Designing a minibinder for Helicobacter ribosome-binding factor A

Target, ribosome-binding factor A: MNAHKERLESNLLELLQEALASLNDSELNSLSVTKVECSKGKHHAYVFVLSSDHKILSKLKKAEGLIRQFVLQASGWFKCPKLSFVSDNSLEKQLRLDAIFNEIAKGKDND

Starting minibinder: SEEIERKLRKAVEEAERVLRKRVLSVRIKLSKSRFTGNYKITLILETSSGRVEGILYVTDNKEVRSQSFLNPEIFKEIAREVSRIVKRALQ

In silico complex, binder last:
């Protein structure tokens, strides 16, 4: 378990949440960051957001520089990883699993 | 400032009283960002429709921004209500 990586991910998650909240774009400033995964070298991070809308993800990609600048200014860090914004679809996956289990529970499973 | 923090604590107390009538359980916590100094109001609610989680950020300009981490459709209505209470307290 790499405690340094986990601390970076936790701090970056908190910073990115505030970075998004600081944006003037109403489509972006209500988005939630749910998870951050940093690479082993800490030069790159996946940023999981609660949206599956391709337009929103594209806008986030265009705003990466501004978001990273916020992170550096607020944290005082010397560097910020490059950010790749991806959809967090964990709730959608859970709903699909629930639907599958409901079908099995109806006794329609035929071995 | 201490004045803003006092007003926000009163707003949180009022929000808790209002929400307790509408949900199964409510936890509201006021904190201050260690990075920006903005105040954060963390909301964790148990409703009949499920658990709701989110944060309201209060900026230096007394603007309120909200982010949902769980059940965003339900959170939007709750955040609107809490935001109204907060904005009223900061007037």
């Amino acid at each position: 378990m790499n405690a340094h990586k986990e601390r970076l991910e936790s701090n970056l998650l908190e910073l990115l949440q505030e970075a998004l909240a600081s944006l003037n774009d109403s489509e972006l400033n209500s988005l939630s960051v749910t998870k951050v995964e940093c690479s082993k070298g800490k030069h790159h991070a996946y940023v999981f957001v609660l949206s599956s809308d391709h337009k929103i993800l594209s806008k986030l990609k265009k705003a990466e520089g501004l978001i990273r600048q916020f992170v550096l200014q607020a944290s005082g860090w010397f560097k910020c990883p490059k950010l790749s914004f991806v959809s967090d679809n964990s709730l959608e996956k859970q709903l699909r699993l629930d639907a599958i289990f409901n079908e099995i529970a109806k006794g329609k499973d035929n071995d | 400032s201490e004045e803003i923090e006092r007003k926000l604590r009163k707003a949180v107390e009022e929000a808790e009283r209002v929400l307790r009538k509408r949900v199964l359980s409510v936890r509201i916590k006021l904190s201050k960002s260690r990075f920006t100094g903005n105040y954060k109001i963390t909301l964790i609610l148990e409703t009949s429709s499920g658990r709701v989680e989110g944060i309201l950020y209060v900026t230096d300009n007394k603007e309120v921004r909200s982010q949902s981490f769980l059940n965003p459709e339900i959170f939007k209505e709750i955040a609107r209500e809490v935001s109204r209470i907060v904005k009223r307290a900061l007037q």

All complexes here are computer models, so structures and binding outcomes alike are predicted, not measured.

Q: What does Lys40→Arg, in the binder's second strand, do?

A: The variant is predicted to bind worse. Lys40 forms a salt bridge with target Glu14, and although arginine keeps the charge, the complex can no longer be modelled with confidence. The starting design remains the parent sequence, which each round builds on until a variant beats it.

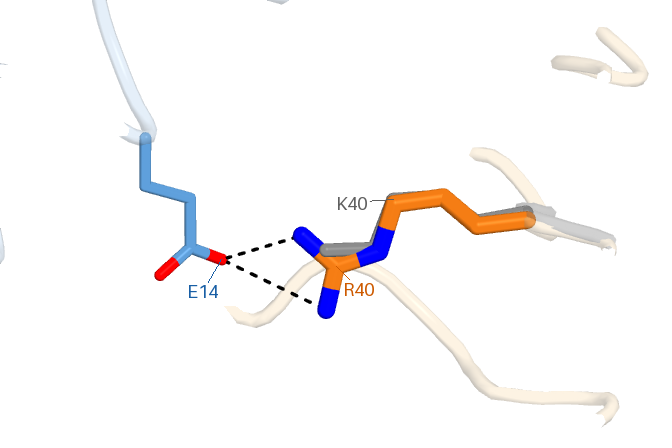
Lys40→Arg beside target Glu14, with the old side chain gray, the new one orange and target residues blue. These views use one predicted model apiece and draw its polar contacts as dashes; a bond that most other predictions lack is treated as absent in the text.

Q: What happens with Phe35→Arg and Thr36→Glu together in a binder loop?

A: Predicted binding is greatly reduced, and no reliable pose emerges. In the parent sequence, Phe35 rests against target Asn11, Glu14 and Leu15, while Thr36 touches target Phe70 and hydrogen-bonds to Glu18. Charges probably suit this partly nonpolar patch poorly, especially an acid beside Glu18, but neither change can be blamed individually. Both are dropped.

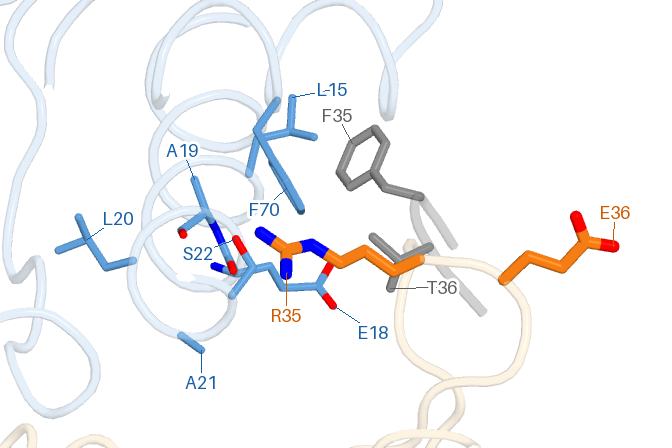
Phe35→Arg and Thr36→Glu overlaid on the earlier pose, near target Leu15, Glu18 and Phe70.

Q: How does the binder fare with Phe35→Gln and Lys40→Arg?

A: It is predicted to bind much worse, again with an uncertain placement. Arg40 alone costs less, which suggests that losing the aromatic ring against the target helix adds to the damage. The parent sequence stands.

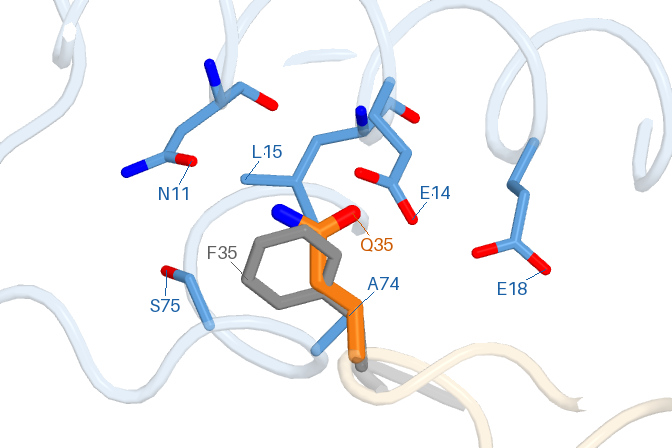
Phe35→Gln overlaid on the earlier pose, near target Asn11, Glu14 and Leu15.

Q: What follows from Ser68→Gly in the binder's fourth strand?

A: Predicted binding is improved, and this becomes the parent sequence. The backbone hydrogen bond to target Ser32 needs no side chain and survives. Nearby, binder Arg65 gains contact with target Ala21, and binder Gln67 with target Ser30. Glycine may let the strand settle closer to the target.

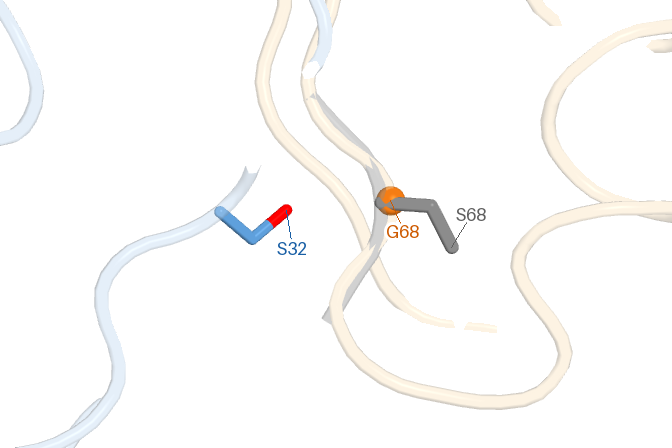
Ser68→Gly beside target Ser32, with the old binder overlaid on the new pose.

Q: What is the effect of Leu43→His in the binder's second strand?

A: This variant is predicted to bind worse and is set aside. Neither residue touches the target consistently, so the effect is presumably indirect. Binder Gln67 loses its contact with target Ser30, while binder Asn38 gains a hydrogen bond to target Glu18.

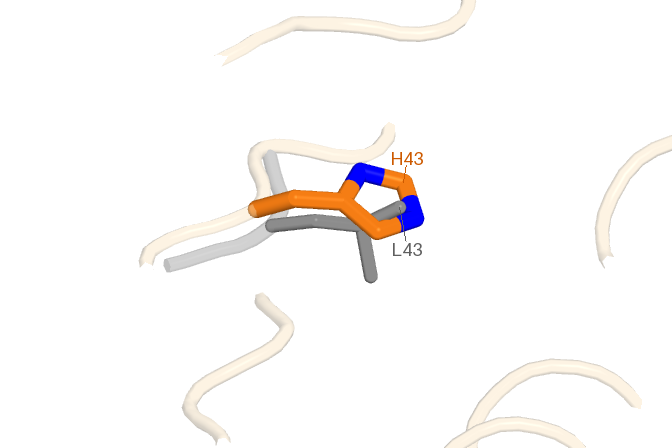
Leu43→His, with no target residue close enough to show.

Q: And Leu43→Ala at the same position?

A: The design is predicted to bind better, so Ala43 joins the parent sequence. Alanine makes no lasting contact with the target either, and the contacts do not explain the gain. A small side chain may suit the binder's own packing here.

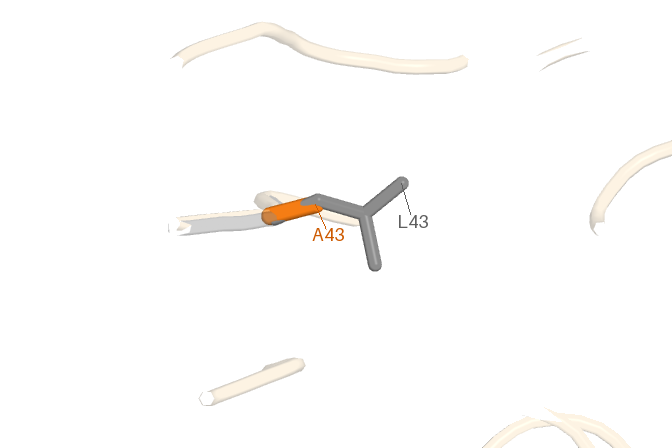
Leu43→Ala, with no target residue in range.

Q: How does Lys40→Leu affect the binder?

A: Predicted binding is sharply reduced, and the model finds no dependable pose. Leucine cannot form the salt bridge with target Glu14, and a hydrocarbon is likely a poor neighbour for that acid. Lys40 stays.

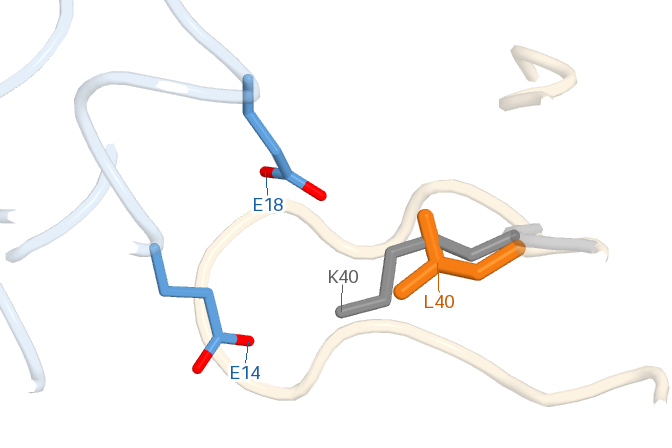
Lys40→Leu overlaid on the earlier pose, near target Glu14 and Glu18.

Q: What about Lys40→Arg combined with Thr59→Leu in the binder's third strand?

A: The pair is predicted to bind much better, and both changes enter the parent sequence. Arg40 maintains the salt bridge with target Glu14. Whereas Thr59 has no regular partner, Leu59 grazes target Ala21 and Ser22, and binder Phe35 now also reaches target Ala74. This round cannot divide the credit, but since Arg40 alone is unfavorable in the starting design, its effect seems to depend on the surrounding sequence.

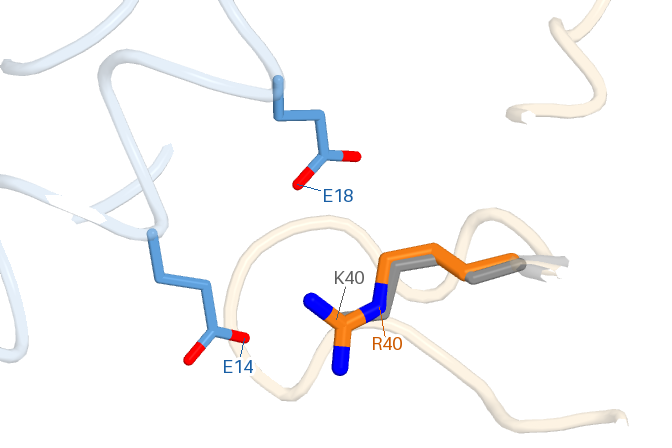
Lys40→Arg near target Glu14 and Glu18.

Q: What does Leu59→Ile do to the binder?

A: Predicted binding is greatly reduced, so Leu59 stays. The light touch on target Ala21 and Ser22 disappears and the binder shifts. Its Arg34 stops packing against target Glu14, and its Gln67 against target Ser30 and Leu31. Isoleucine is leucine's isomer but branches closer to the backbone, so shape appears to matter here.

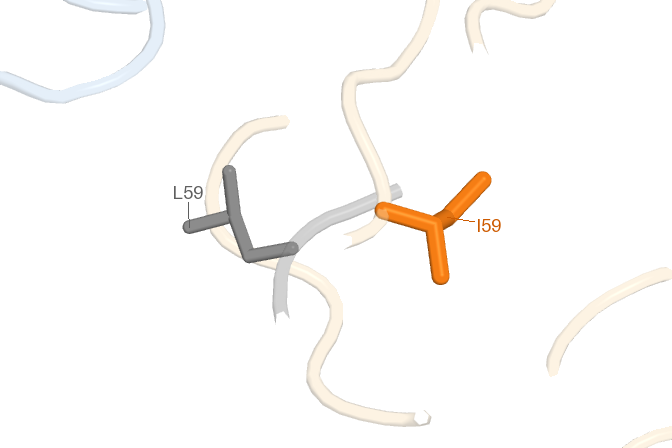
Leu59→Ile, with the old binder overlaid on the new pose.

Q: What happens with Arg65→Gln in the binder's fourth strand?

A: The variant is predicted to bind worse and is not kept. Arg65 hydrogen-bonds to the backbone of target Ala21 and Leu23, where a helix gives way to a loop. Glutamine still lies against target Ala21 and Asn29 and adds a hydrogen bond to Asn29, but the backbone bonds are gone and the pose moves. Binder Arg34 also loses its packing on target Glu14.

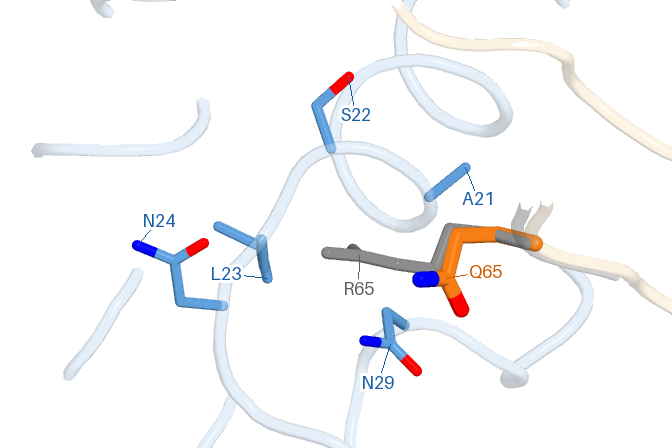
Arg65→Gln near target Ala21, Leu23 and Asn29.

Q: How does Arg65→Met compare with the parent sequence?

A: It is predicted to bind far worse, and Arg65 remains. Methionine preserves the packing against target Ala21 and Asn29 but donates no side-chain hydrogen bonds. Arginine's polar tip therefore seems to supply much of its value.

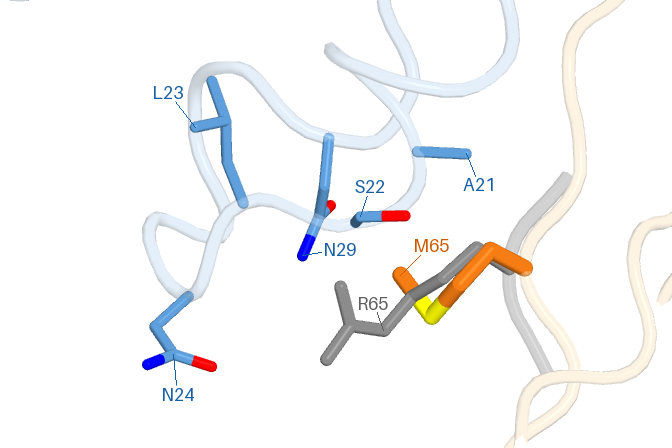
Arg65→Met near target Ala21, Leu23 and Asn29.

Q: What is the result of Arg40→Leu in the binder?

A: Predicted binding is heavily reduced, with no trustworthy pose, and the change is discarded. As with the earlier leucine here, target Glu14 loses a salt-bridge partner, which points to a need for positive charge at this position.

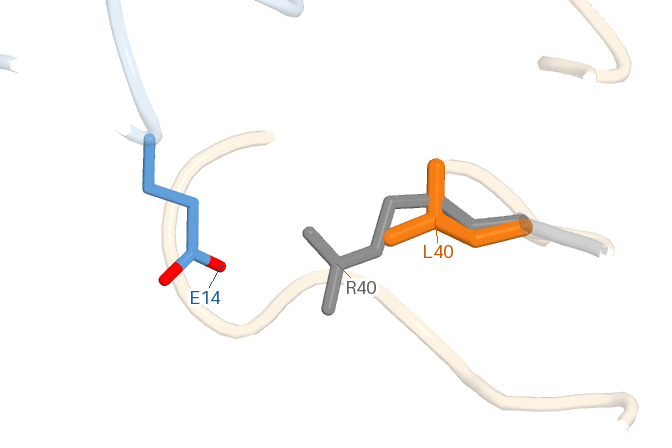
Arg40→Leu overlaid on the earlier pose, beside target Glu14.

Q: How does the binder respond to Leu59→Val?

A: It is predicted to bind much worse, so the parent sequence holds. The shorter valine loses touch with target Ala21 and Ser22, and the pose shifts. Binder Arg34, Phe35 and Arg65 lose packing against target Glu14, Ala74 and Asn29, respectively. New contacts, including a hydrogen bond from Arg65 to the backbone of target Ser22, evidently do not compensate.

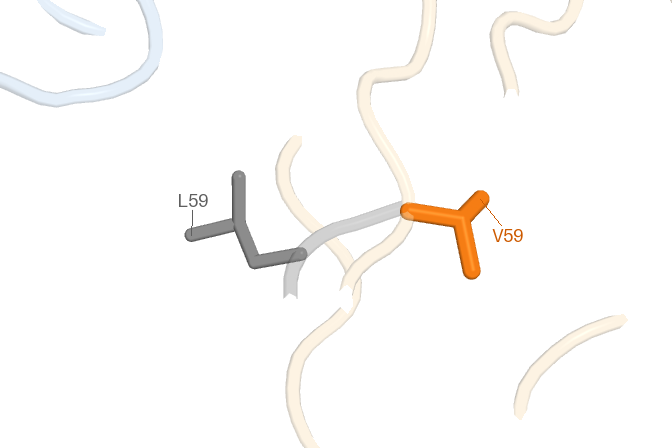
Leu59→Val, with the old binder overlaid on the new pose.

Q: What does Ser66→Gln do in the binder's fourth strand?

A: Predicted binding is greatly reduced, and Ser66 is retained. Both residues only brush target Asn29 and Ser30, and binder Asn38 gains a hydrogen bond to target Glu18. These contacts leave the loss unexplained.

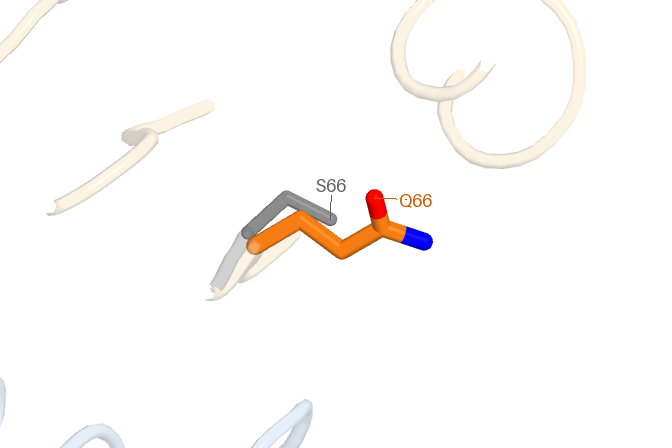
Ser66→Gln, with no target residue near enough to draw.

Q: What comes of Leu59→Asp in the binder?

A: This design is predicted to bind far worse and is dropped. Aspartate makes no sustained contact with the target. Binder Gln67 gains packing on target Gln17, but binder Arg34 and Phe35 lose theirs on target Glu14 and Ala74. With the isoleucine and valine results, this suggests that leucine's reach toward the target helix helps seat the whole binder.

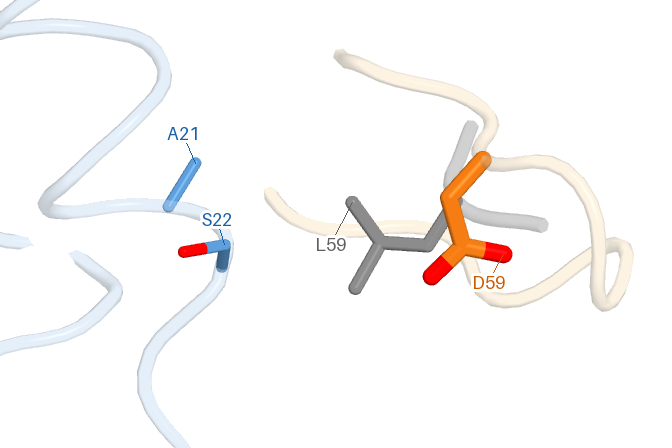
Leu59→Asp near target Ala21 and Ser22.

Q: What is the effect of Arg65→Asp in the binder?

A: Predicted binding is sharply reduced, so Arg65 stays. The binder adopts a different pose, with Asp65 holding no contact to the target. A short acid cannot donate hydrogen bonds to backbone carbonyls, the likely partners of arginine at target Ala21 and Leu23.

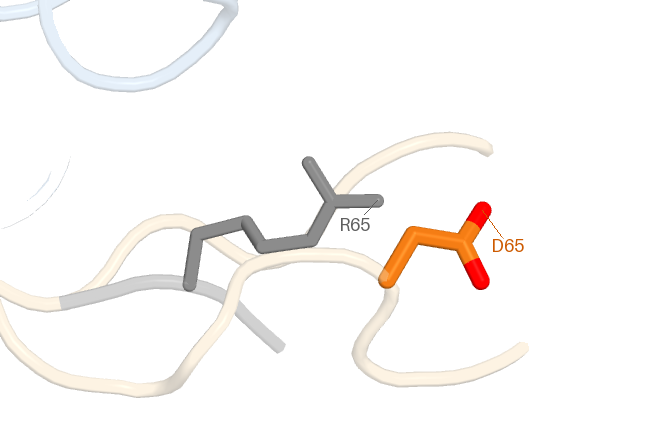
Arg65→Asp, with the old binder overlaid on the new pose.

Q: What happens with Tyr57→Ser in the binder's third strand?

A: The variant is predicted to bind worse and is not carried forward. Tyrosine lies against target Glu18 and Ala21, whereas serine only skims Ala21, probably leaving that stretch of helix less covered. Binder Arg34 also stops packing against target Glu14.

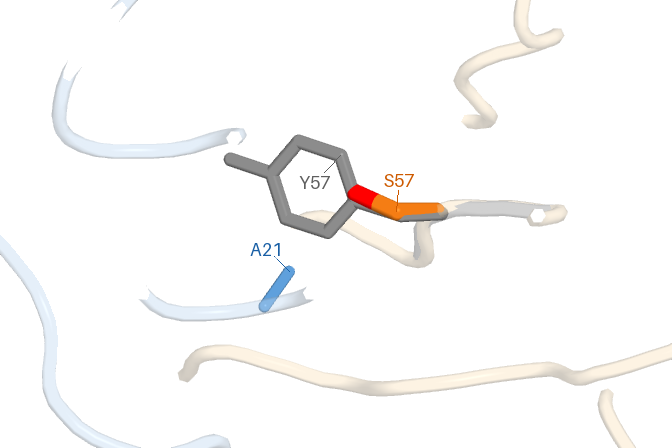
Tyr57→Ser near target Ala21, with the old binder overlaid on the new pose.

Q: How does Phe69→Thr in the binder's fourth strand fare?

A: Predicted binding is reduced, and Phe69 is kept. Its ring sits against target Gln17 and Ser32, while threonine makes only glancing contact with these and with target Leu50. A broad side chain appears to fill the space better.

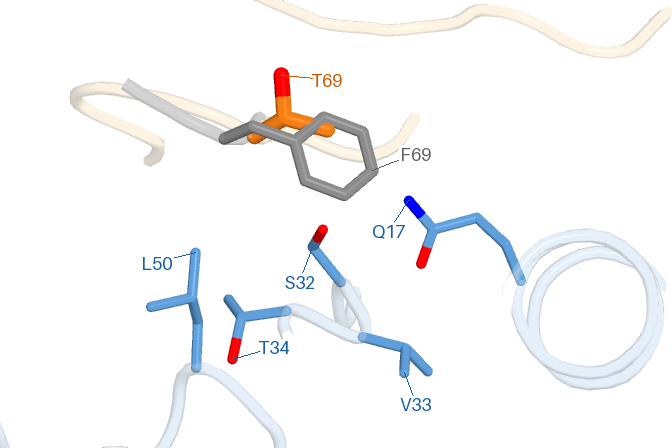
Phe69→Thr near target Gln17, Ser32 and Leu50.

Q: What does Leu70→Val, next along that strand, do?

A: Predicted binding is essentially unchanged, and the parent sequence stays as it is. Neither residue engages the target consistently, which fits the tolerance of a smaller side chain.

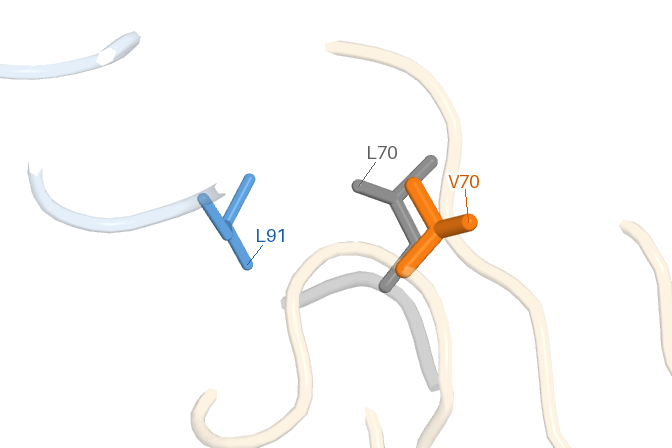
Leu70→Val near target Leu91.

The best design carries Lys40→Arg, Leu43→Ala, Thr59→Leu and Ser68→Gly. It is predicted to bind much better than the starting design, with a confidently modelled interface.

Final sequence: SEEIERKLRKAVEEAERVLRKRVLSVRIKLSKSRFTGNYRITAILETSSGRVEGILYVLDNKEVRSQGFLNPEIFKEIAREVSRIVKRALQ

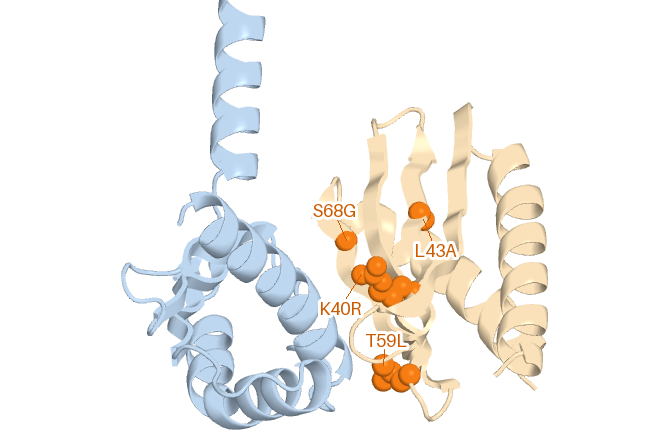
The final complex, with the target pale blue, the binder pale orange and the changed side chains as orange spheres.

Along the target helix from Asn11 to Ser22, the predictions favor binder residues that combine charge pairing with broad packing. Target Glu14 is met by positive side chains at binder positions 34 and 40, with arginine at 40 favored only in the later sequence, alongside Leu59. Binder Ser33 and Thr36 hydrogen-bond to target Glu18. Aromatic rings suit binder position 35, over target Leu15 and Ala74, and position 57, over target Glu18 and Ala21. At binder position 59, leucine is preferred despite its light contact.

At the target loop that follows, the predictions favor hydrogen bonds to the backbone, made by binder Arg65 to target Ala21 and Leu23, and by binder Gln67 to target Leu31 and the helix residue Gln17. Binder Gly68 bonds through its own backbone to target Ser32, with the ring of Phe69 alongside. Small residues do best at binder positions 43, 66 and 68.

The models disfavor leucine at binder position 40, a charged pair at 35 and 36, isoleucine, valine or aspartate at 59, small polar replacements for the rings at 57 and 69, and every tested replacement for Arg65.